# Nanobody mutants against a Sphingomonadales response regulator receiver domain-containing protein

Target sequence: MQTFLILEDEPLIAMDLKMAFEDAGYAAVTTIDNSEAISCIEQSNIEGAILDVSLGGGETCRKTADCLSERKIPFILHTGDLDRVGESLRAIDAPVIAKPRPADDVIAALLTLLGSTKPPVETH

Starting nanobody, numbered sequentially: QVQLVESGGGSVQAGGSLRLSCAASGQTFSIVTMGWFRQAPGKEREGVAALNRVIDKTYYADSVKGRFTVSLDNAKNTVYLQMNSLKPEDTALYYCAALVPNLLPDGRIDFDDYWGQGTQVTVSA

Folding the sequences together gives this model.
């Protein structure tokens, strides 16, 4: 079973994303800070991730993004204000989806990104 | 670019059935969701049914659940709406829509909507 990481400190948003993954037949782990997310990456086979750029306490997702990039795990940034976090966004080279966006659309974009790193298979 | 062409609209008495079709052409591999919206005279456009082909999930408005079924033929890039037990309040112009994520040069993903011209469904009492 493919497992995905969610880094999101807003609980309703995290729940929506987790439910979207589970409804689609995947496992998902929700985390609220960089330390928790990095532990999850180290302890699990994470196939991809959705990261909020701005976390509690003025922290950004940069440490988690760096960890994912080192391991070549694809991820998407999911952020509420592109203009306000523009400097943080430039430092993290990954696709960005602005909030709000239905959770199903967000996970579909991530899954499409995963498919683009492998050739499509004839199963549709 | 994606083009959408609806067909199958018409007039039917209450309790009847119709099947709408929407054929997609162009860059159809990019489509993540195909679906149906409707607009009755004097009302706002509303979502009716949709299918997300990436996660294999269907969506229905409460007013049509159990009566309408959305399905997709991937080989023909065609989405269908089977409408059963039709009511006069289902009378509307029905639009096919497609949702396409577009990765921009600056790294943002915008979701583009493509729309058909619409096909009229009229349900008489």
């Amino acid at each position: 079973m493919q497992t995905f990481l969610i880094l999101e400190d807003e609980p309703l948003i995290a729940m929506d994303l987790k439910m979207a993954f589970e409804d689609a037949g995947y496992a998902a782990v929700t985390t609220i800070d960089n330390s928790e997310a990095i532990s999850c990456i180290e302890q699990s086979n994470i196939e991809g991730a959705i990261l909020d750029v701005s976390l509690g306490g003025g922290e950004t997702c940069r440490k988690t993004a760096d960890c994912l990039s080192e391991r070549k795990i694809p991820f998407i940034l999911h952020t509420g204000d592109l203009d306000r976090v523009g400097e943080s966004l430039r430092a993290i080279d990954a696709p960005v989806i602005a909030k709000p966006r239905p959770a199903d659309d967000v996970i579909a974009a991530l899954l499409t990104l995963l498919g683009s790193t492998k050739p499509p298979v004839e199963t549709h | 670019q994606v083009q959408l062409v609806e067909s199958g609209g018409g007039s039917v008495q209450a309790g009847g059935s119709l099947r709408l079709s929407c054929a997609a052409s162009g860059q159809t591999f990019s489509i993540v969701t195909m679906g149906w919206f409707r607009q009755a005279p004097g009302k706002e456009r509303e979502g009716v049914a949709a299918l997300n082909r990436v996660i294999d999930k269907t969506y229905y408005a409460d007013s049509v659940k159990g009566r309408f079924t959305v399905s997709l033929d991937n080989a023909k890039n065609t989405v269908y709406l089977q409408m059963n037990s039709l009511k006069p309040e289902d009378t509307a112009l029905y639009y096919c829509a497609a949702l396409v994520p577009n990765l921009l040069p600056d790294g943002r993903i915008d979701f583009d909507d493509y729309w058909g011209q619409g096909t009229q469904v009229t349900v008489s009492a």

All structures and effects on binding were computed rather than measured.

## K57→R + Y59→K

In the binder's CDR2, K57 formed salt bridges with target D23 and D104, while Y59 lay against D104 and hydrogen-bonded to it. Predicted affinity decreased, and the starting design remained the parent sequence. The mutant could not be placed reliably on the target. Both new side chains were basic, so positive charge alone seemed insufficient for this acidic patch.

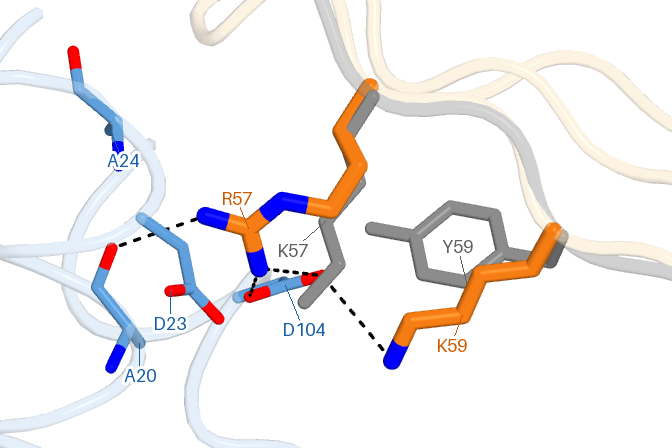
K57→R + Y59→K, with old side chains in gray, new ones in orange and target A20, D23, A24 and D104 in blue. Dashes in these pictures mark polar contacts in a single prediction; only those that persist from model to model count as bonds in the text.

## K57→W

This change replaced only the lysine that paired with target D23 and D104. The calculation strongly disfavored it, and K57 stayed. No dependable binding geometry emerged, but a bulky, neutral indole cannot form salt bridges, which probably contributed.

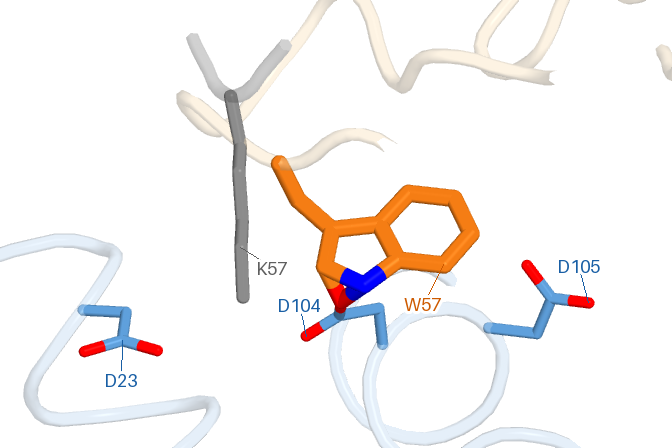
K57→W beside target D23, D104 and D105.

## V54→W + L99→W

Binder V54 in CDR2 rested on target A108 and L111, and L99 in CDR3 grazed target R101 and D105. The mutant underperformed by a wide margin in silico and was dropped. Its placement was uncertain. Tryptophan may have been too large at either site, although the changes were not tested separately.

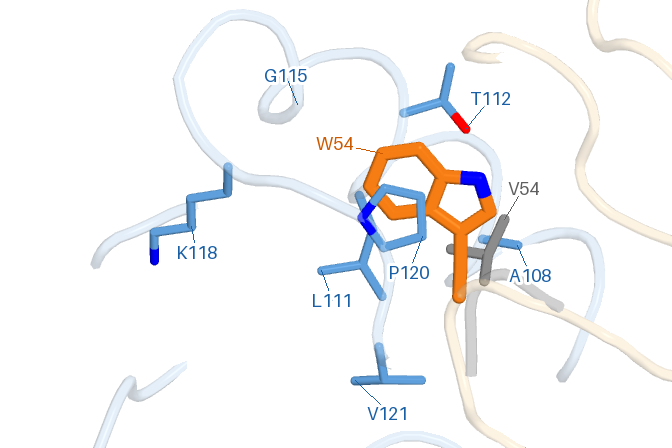
V54→W with nearby target residues, including A108, L111 and T112.

## Y59→N + R108→L

Binder Y59 hydrogen-bonded to target D104, whereas R108 in CDR3 only brushed target L82 and V96. Predicted affinity decreased sharply, leaving the parent sequence unchanged. There was no trustworthy model of the new contacts. Asparagine may have been too short to replace the tyrosine, but losing the arginine could also have mattered.

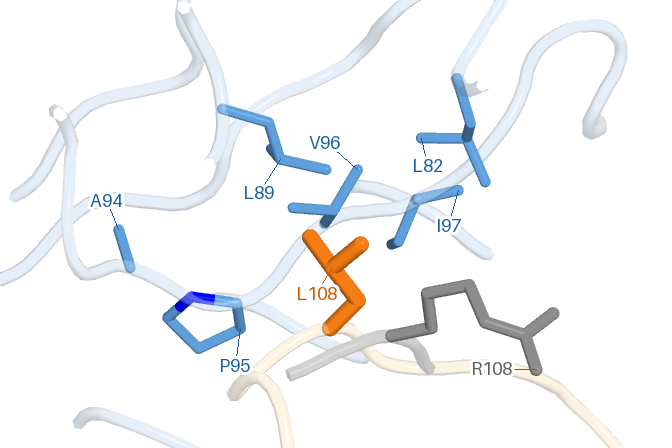
R108→L, overlaid on the parent's pose, with target residues including L82, P95 and V96.

## P101→L

P101 in the binder's CDR3 had no lasting contact with the target. The leucine mutant outperformed the parent sequence in silico and replaced it. L101 settled against target A109, while binder K57 lost its close packing with target D104 but kept its salt bridges. Leucine probably helped by covering a nonpolar spot on the helix that proline had not reached; a freer backbone may also have contributed.

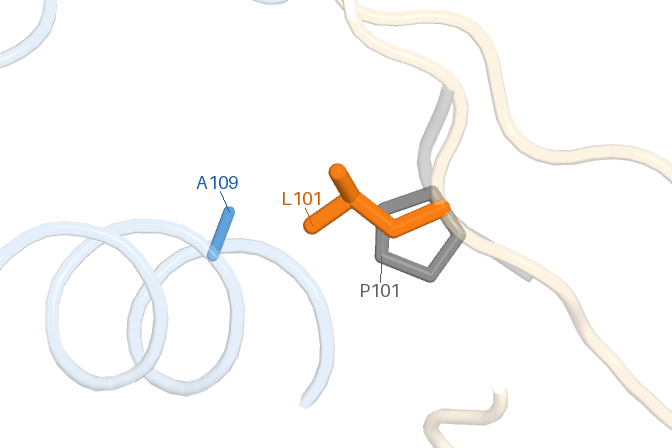
P101→L next to target A109.

## N52→K + I109→L

Binder N52 in CDR2 lightly touched target D104, D105 and A108. In CDR3, I109 sat against target P95 and I97 and shared a backbone hydrogen bond with target V96. The pair was heavily disfavored by the calculation and discarded. With no reliable complex to inspect, the cause remained open: lysine might have crowded the helix, or leucine might have fitted the strand poorly.

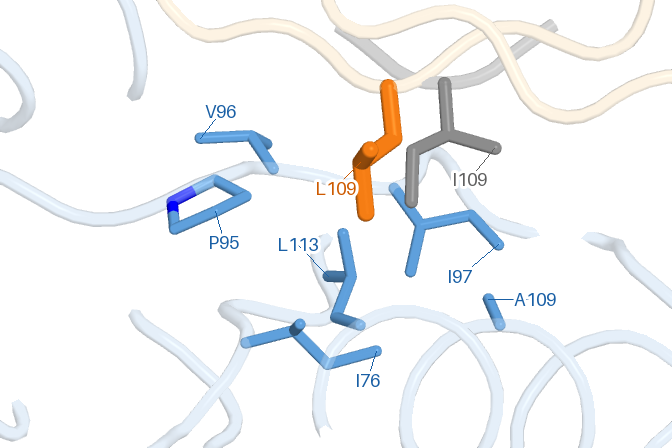
I109→L among target residues including I76, P95, V96 and I97.

## K57→F

Binder K57 still formed salt bridges with target D23 and D104. Phenylalanine brought a large decrease in predicted affinity and was not kept. The binding mode was unresolved, as it had been with tryptophan. Both results suggested that an aromatic ring was a poor substitute for a charged amine between these carboxylates.

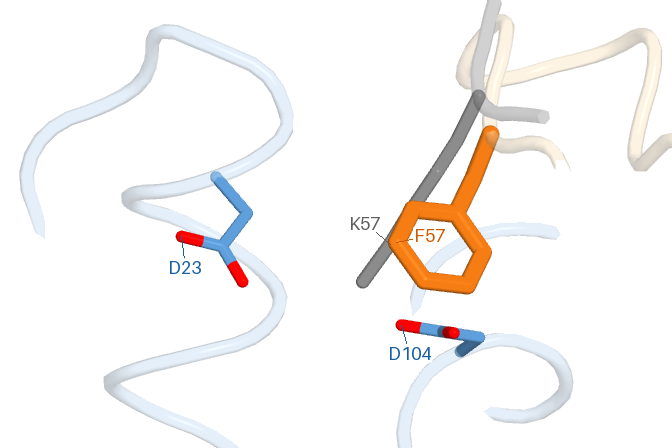
K57→F beside target D23 and D104.

## G107→S

G107 in the binder's CDR3 made a main-chain hydrogen bond with target V96. Predicted affinity was essentially unchanged, and the parent sequence retained glycine. Serine preserved that bond and added another to target D93. The new bond may merely have replaced similar interactions with water.

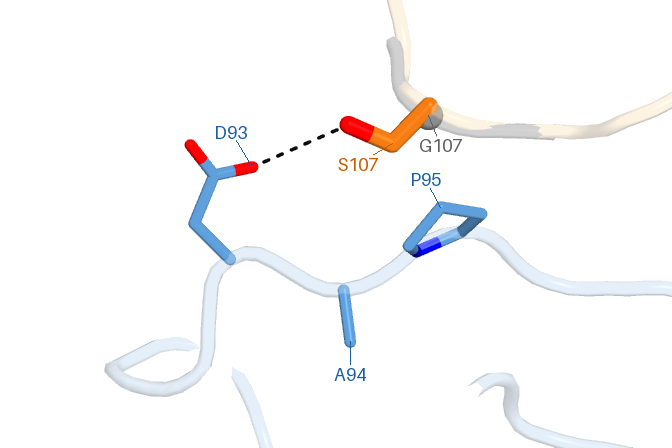
G107→S with target D93, A94 and P95.

## V54→N + Y59→H

Binder V54 covered target A108 and L111, and Y59 hydrogen-bonded to target D104. In silico, this mutant greatly underperformed, and it was set aside. The nanobody adopted a different pose, in which H59 still bonded to D104 and lay against target M19 and A20, but N54 had no stable contact. Losing valine's nonpolar fit was a plausible cause, though the histidine could have shared responsibility.

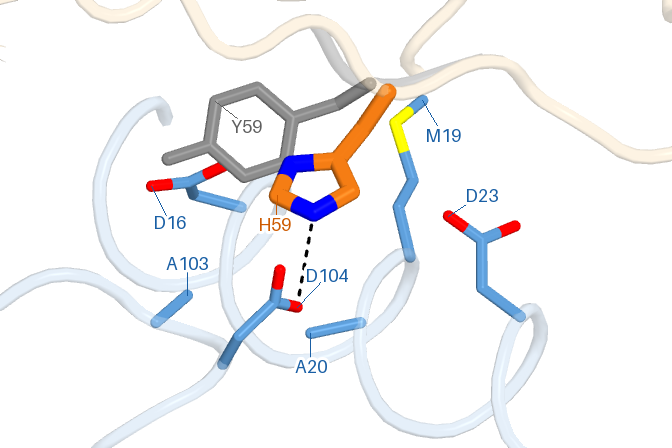
Y59→H, with the parent overlaid on the new pose, near target residues including M19, A20 and D104.

## V32→I + D56→G

Binder V32 in CDR1 only skimmed target A108, and D56 in CDR2 had no persistent partner. Predicted affinity increased, and both changes entered the parent sequence.

I32 pressed against target D105 and A108, while G56 lay just within reach of target K118 to V121. Binder V54 gained a backbone hydrogen bond with target K118, and binder L72 met target P120, although K57 lost its salt bridge to target D23. Isoleucine may have filled a gap over the helix, and glycine may have let the target's C-terminal tail approach. Neither could be credited alone.

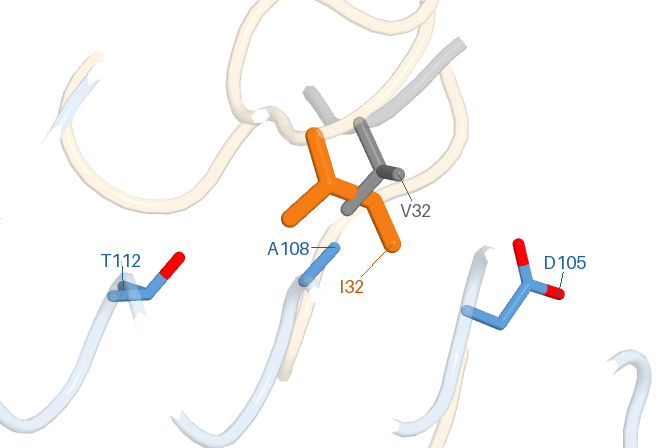
V32→I facing target D105, A108 and T112.

## Y59→F

This change removed the hydroxyl from binder Y59, which hydrogen-bonded to target D104. The calculation disfavored the mutant, so tyrosine stayed. F59 made no consistent contact, and binder L72 lost its hold on target P120. Because the ring was preserved, the result pointed to the hydroxyl as the useful feature, in keeping with the earlier losses that involved this position.

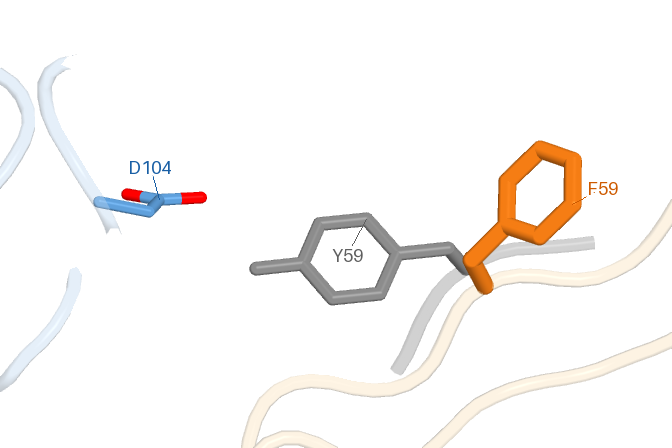
Y59→F beside target D104.

## I109→L

Binder I109, which lay against target P95 and I97 and bonded to the backbone of V96, was now changed alone. The mutant performed about as well as the parent sequence in silico and was not adopted. Leucine kept those contacts; elsewhere, binder L101 reached target T112, while I32 lost its packing against target D105 and A108. Either aliphatic residue appeared acceptable, making N52→K the likelier cause of the earlier paired loss, though the parent sequence had since changed.

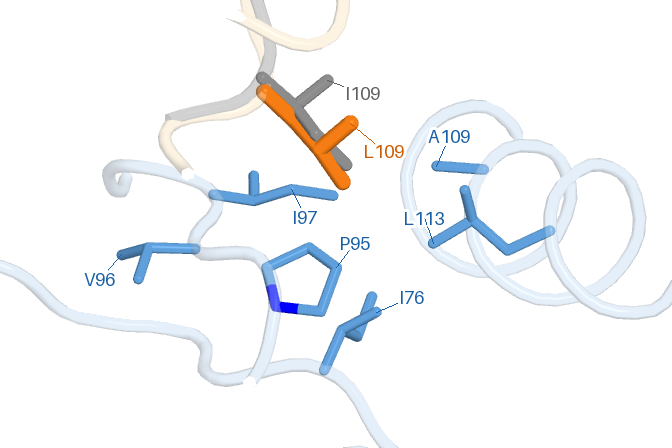
I109→L with surrounding target residues, including P95, V96 and I97.

## L51→R + D106→S

L51 in the binder's CDR2 leaned on target P120, while D106 in CDR3 had no regular contact. The calculation favored this mutant, which became the parent sequence.

Neither new residue engaged the target steadily, but the pose shifted. Binder I32 traded target D105 for A109 and T112, and binder T33 gained a hydrogen bond to D105. Binder V54 lost its backbone bond to target K118, and I55 left target I107. The benefit was probably indirect, perhaps from better seating on the helix or a more positive binder facing an acidic surface.

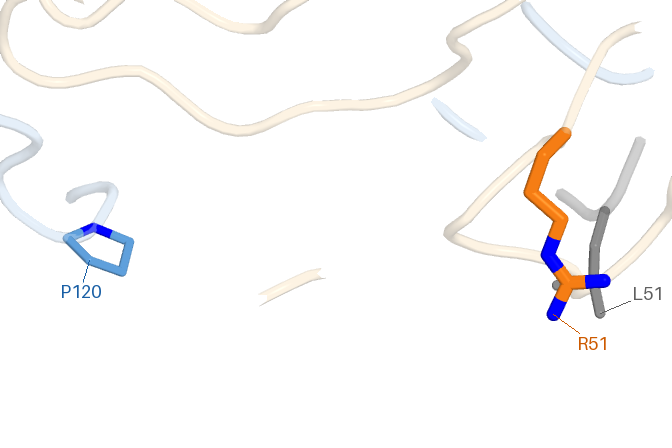
L51→R with target P120.

## M34→F + L104→R

Neither binder M34 in CDR1 nor L104 in CDR3 had a sustained contact with the target. Predicted affinity decreased, and the changes were rejected. The new residues also lacked stable partners, but the pose moved. Binder I32 returned to target D105 from A109 and T112, T33 lost its hydrogen bond to D105, and binder I55 met target I107 and A108. Partly undoing the previous rearrangement may have been costly, although the contacts did not explain the movement.

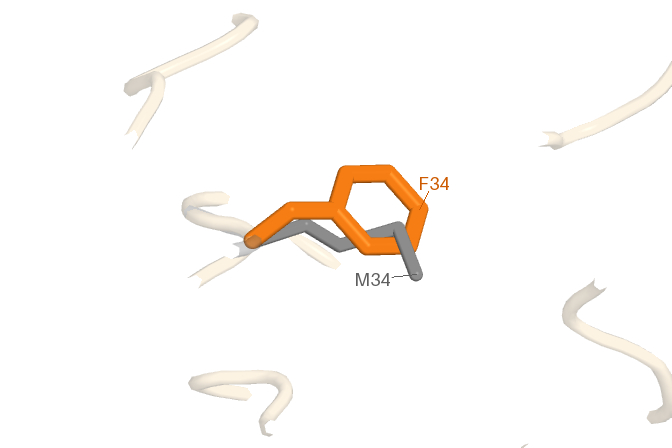
M34→F, with the parent overlaid on the new pose and no target residue close enough to draw.

## D112→Y

D112 in the binder's CDR3 held no steady partner on the target. The tyrosine mutant underperformed severely in silico and was not carried forward. No credible pose was obtained, and direct contacts did not explain the loss. The aspartate may have supported the shape of the loop.

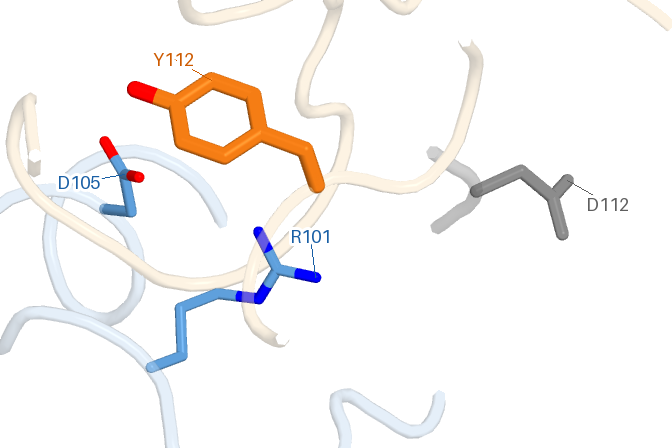
D112→Y, overlaid on the parent's pose, with target R101 and D105.

## V32→I + L51→R + D56→G + P101→L + D106→S

The best design overall combined these changes: QVQLVESGGGSVQAGGSLRLSCAASGQTFSIITMGWFRQAPGKEREGVAARNRVIGKTYYADSVKGRFTVSLDNAKNTVYLQMNSLKPEDTALYYCAALVLNLLPSGRIDFDDYWGQGTQVTVSA

It far outperformed the starting nanobody in silico, and its interface was predicted with moderate confidence.

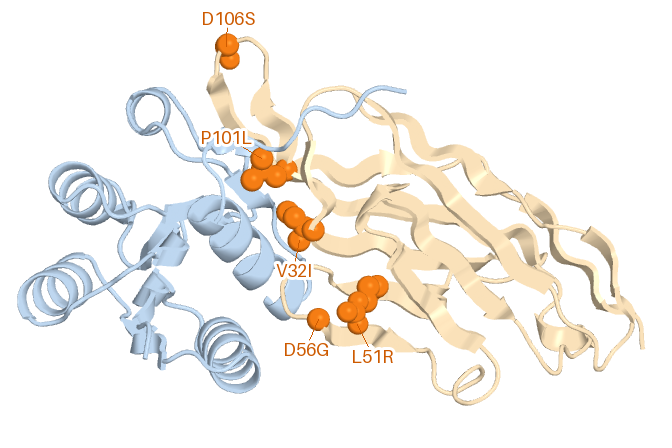
The final complex, with the target in pale blue, the binder in pale orange and side chains differing from the start as orange spheres.

## What the predictions favored

The target's acidic patch called for specific polar partners. In the final model, binder K57 paired with target D23 and D104, Y59 hydrogen-bonded to D104, and binder T33 and N52 bonded to target D105. The predictions favored lysine over aromatics at binder position 57 and tyrosine over phenylalanine at 59. Nearby, binder L99 lay against target R101 and D105, and D113 formed a salt bridge with R101.

The nonpolar face of the target helix, spanning A108, A109, L111 and T112, appeared to suit medium-sized aliphatic side chains, supplied by binder I32, V54 and L101. Binder I109 and F111 covered the region around target P95, with leucine tolerated at 109. Binder S25, F29, N77 and L103 touched the target's tail, but their importance was untested.

Overall, the predictions favored modest gains in nonpolar coverage while preserving the polar contacts with target D104. They argued against tyrosine at binder position 112 and, less certainly because the changes came in pairs, against lysine at 52, tryptophan at 54 or 99, and asparagine at 54.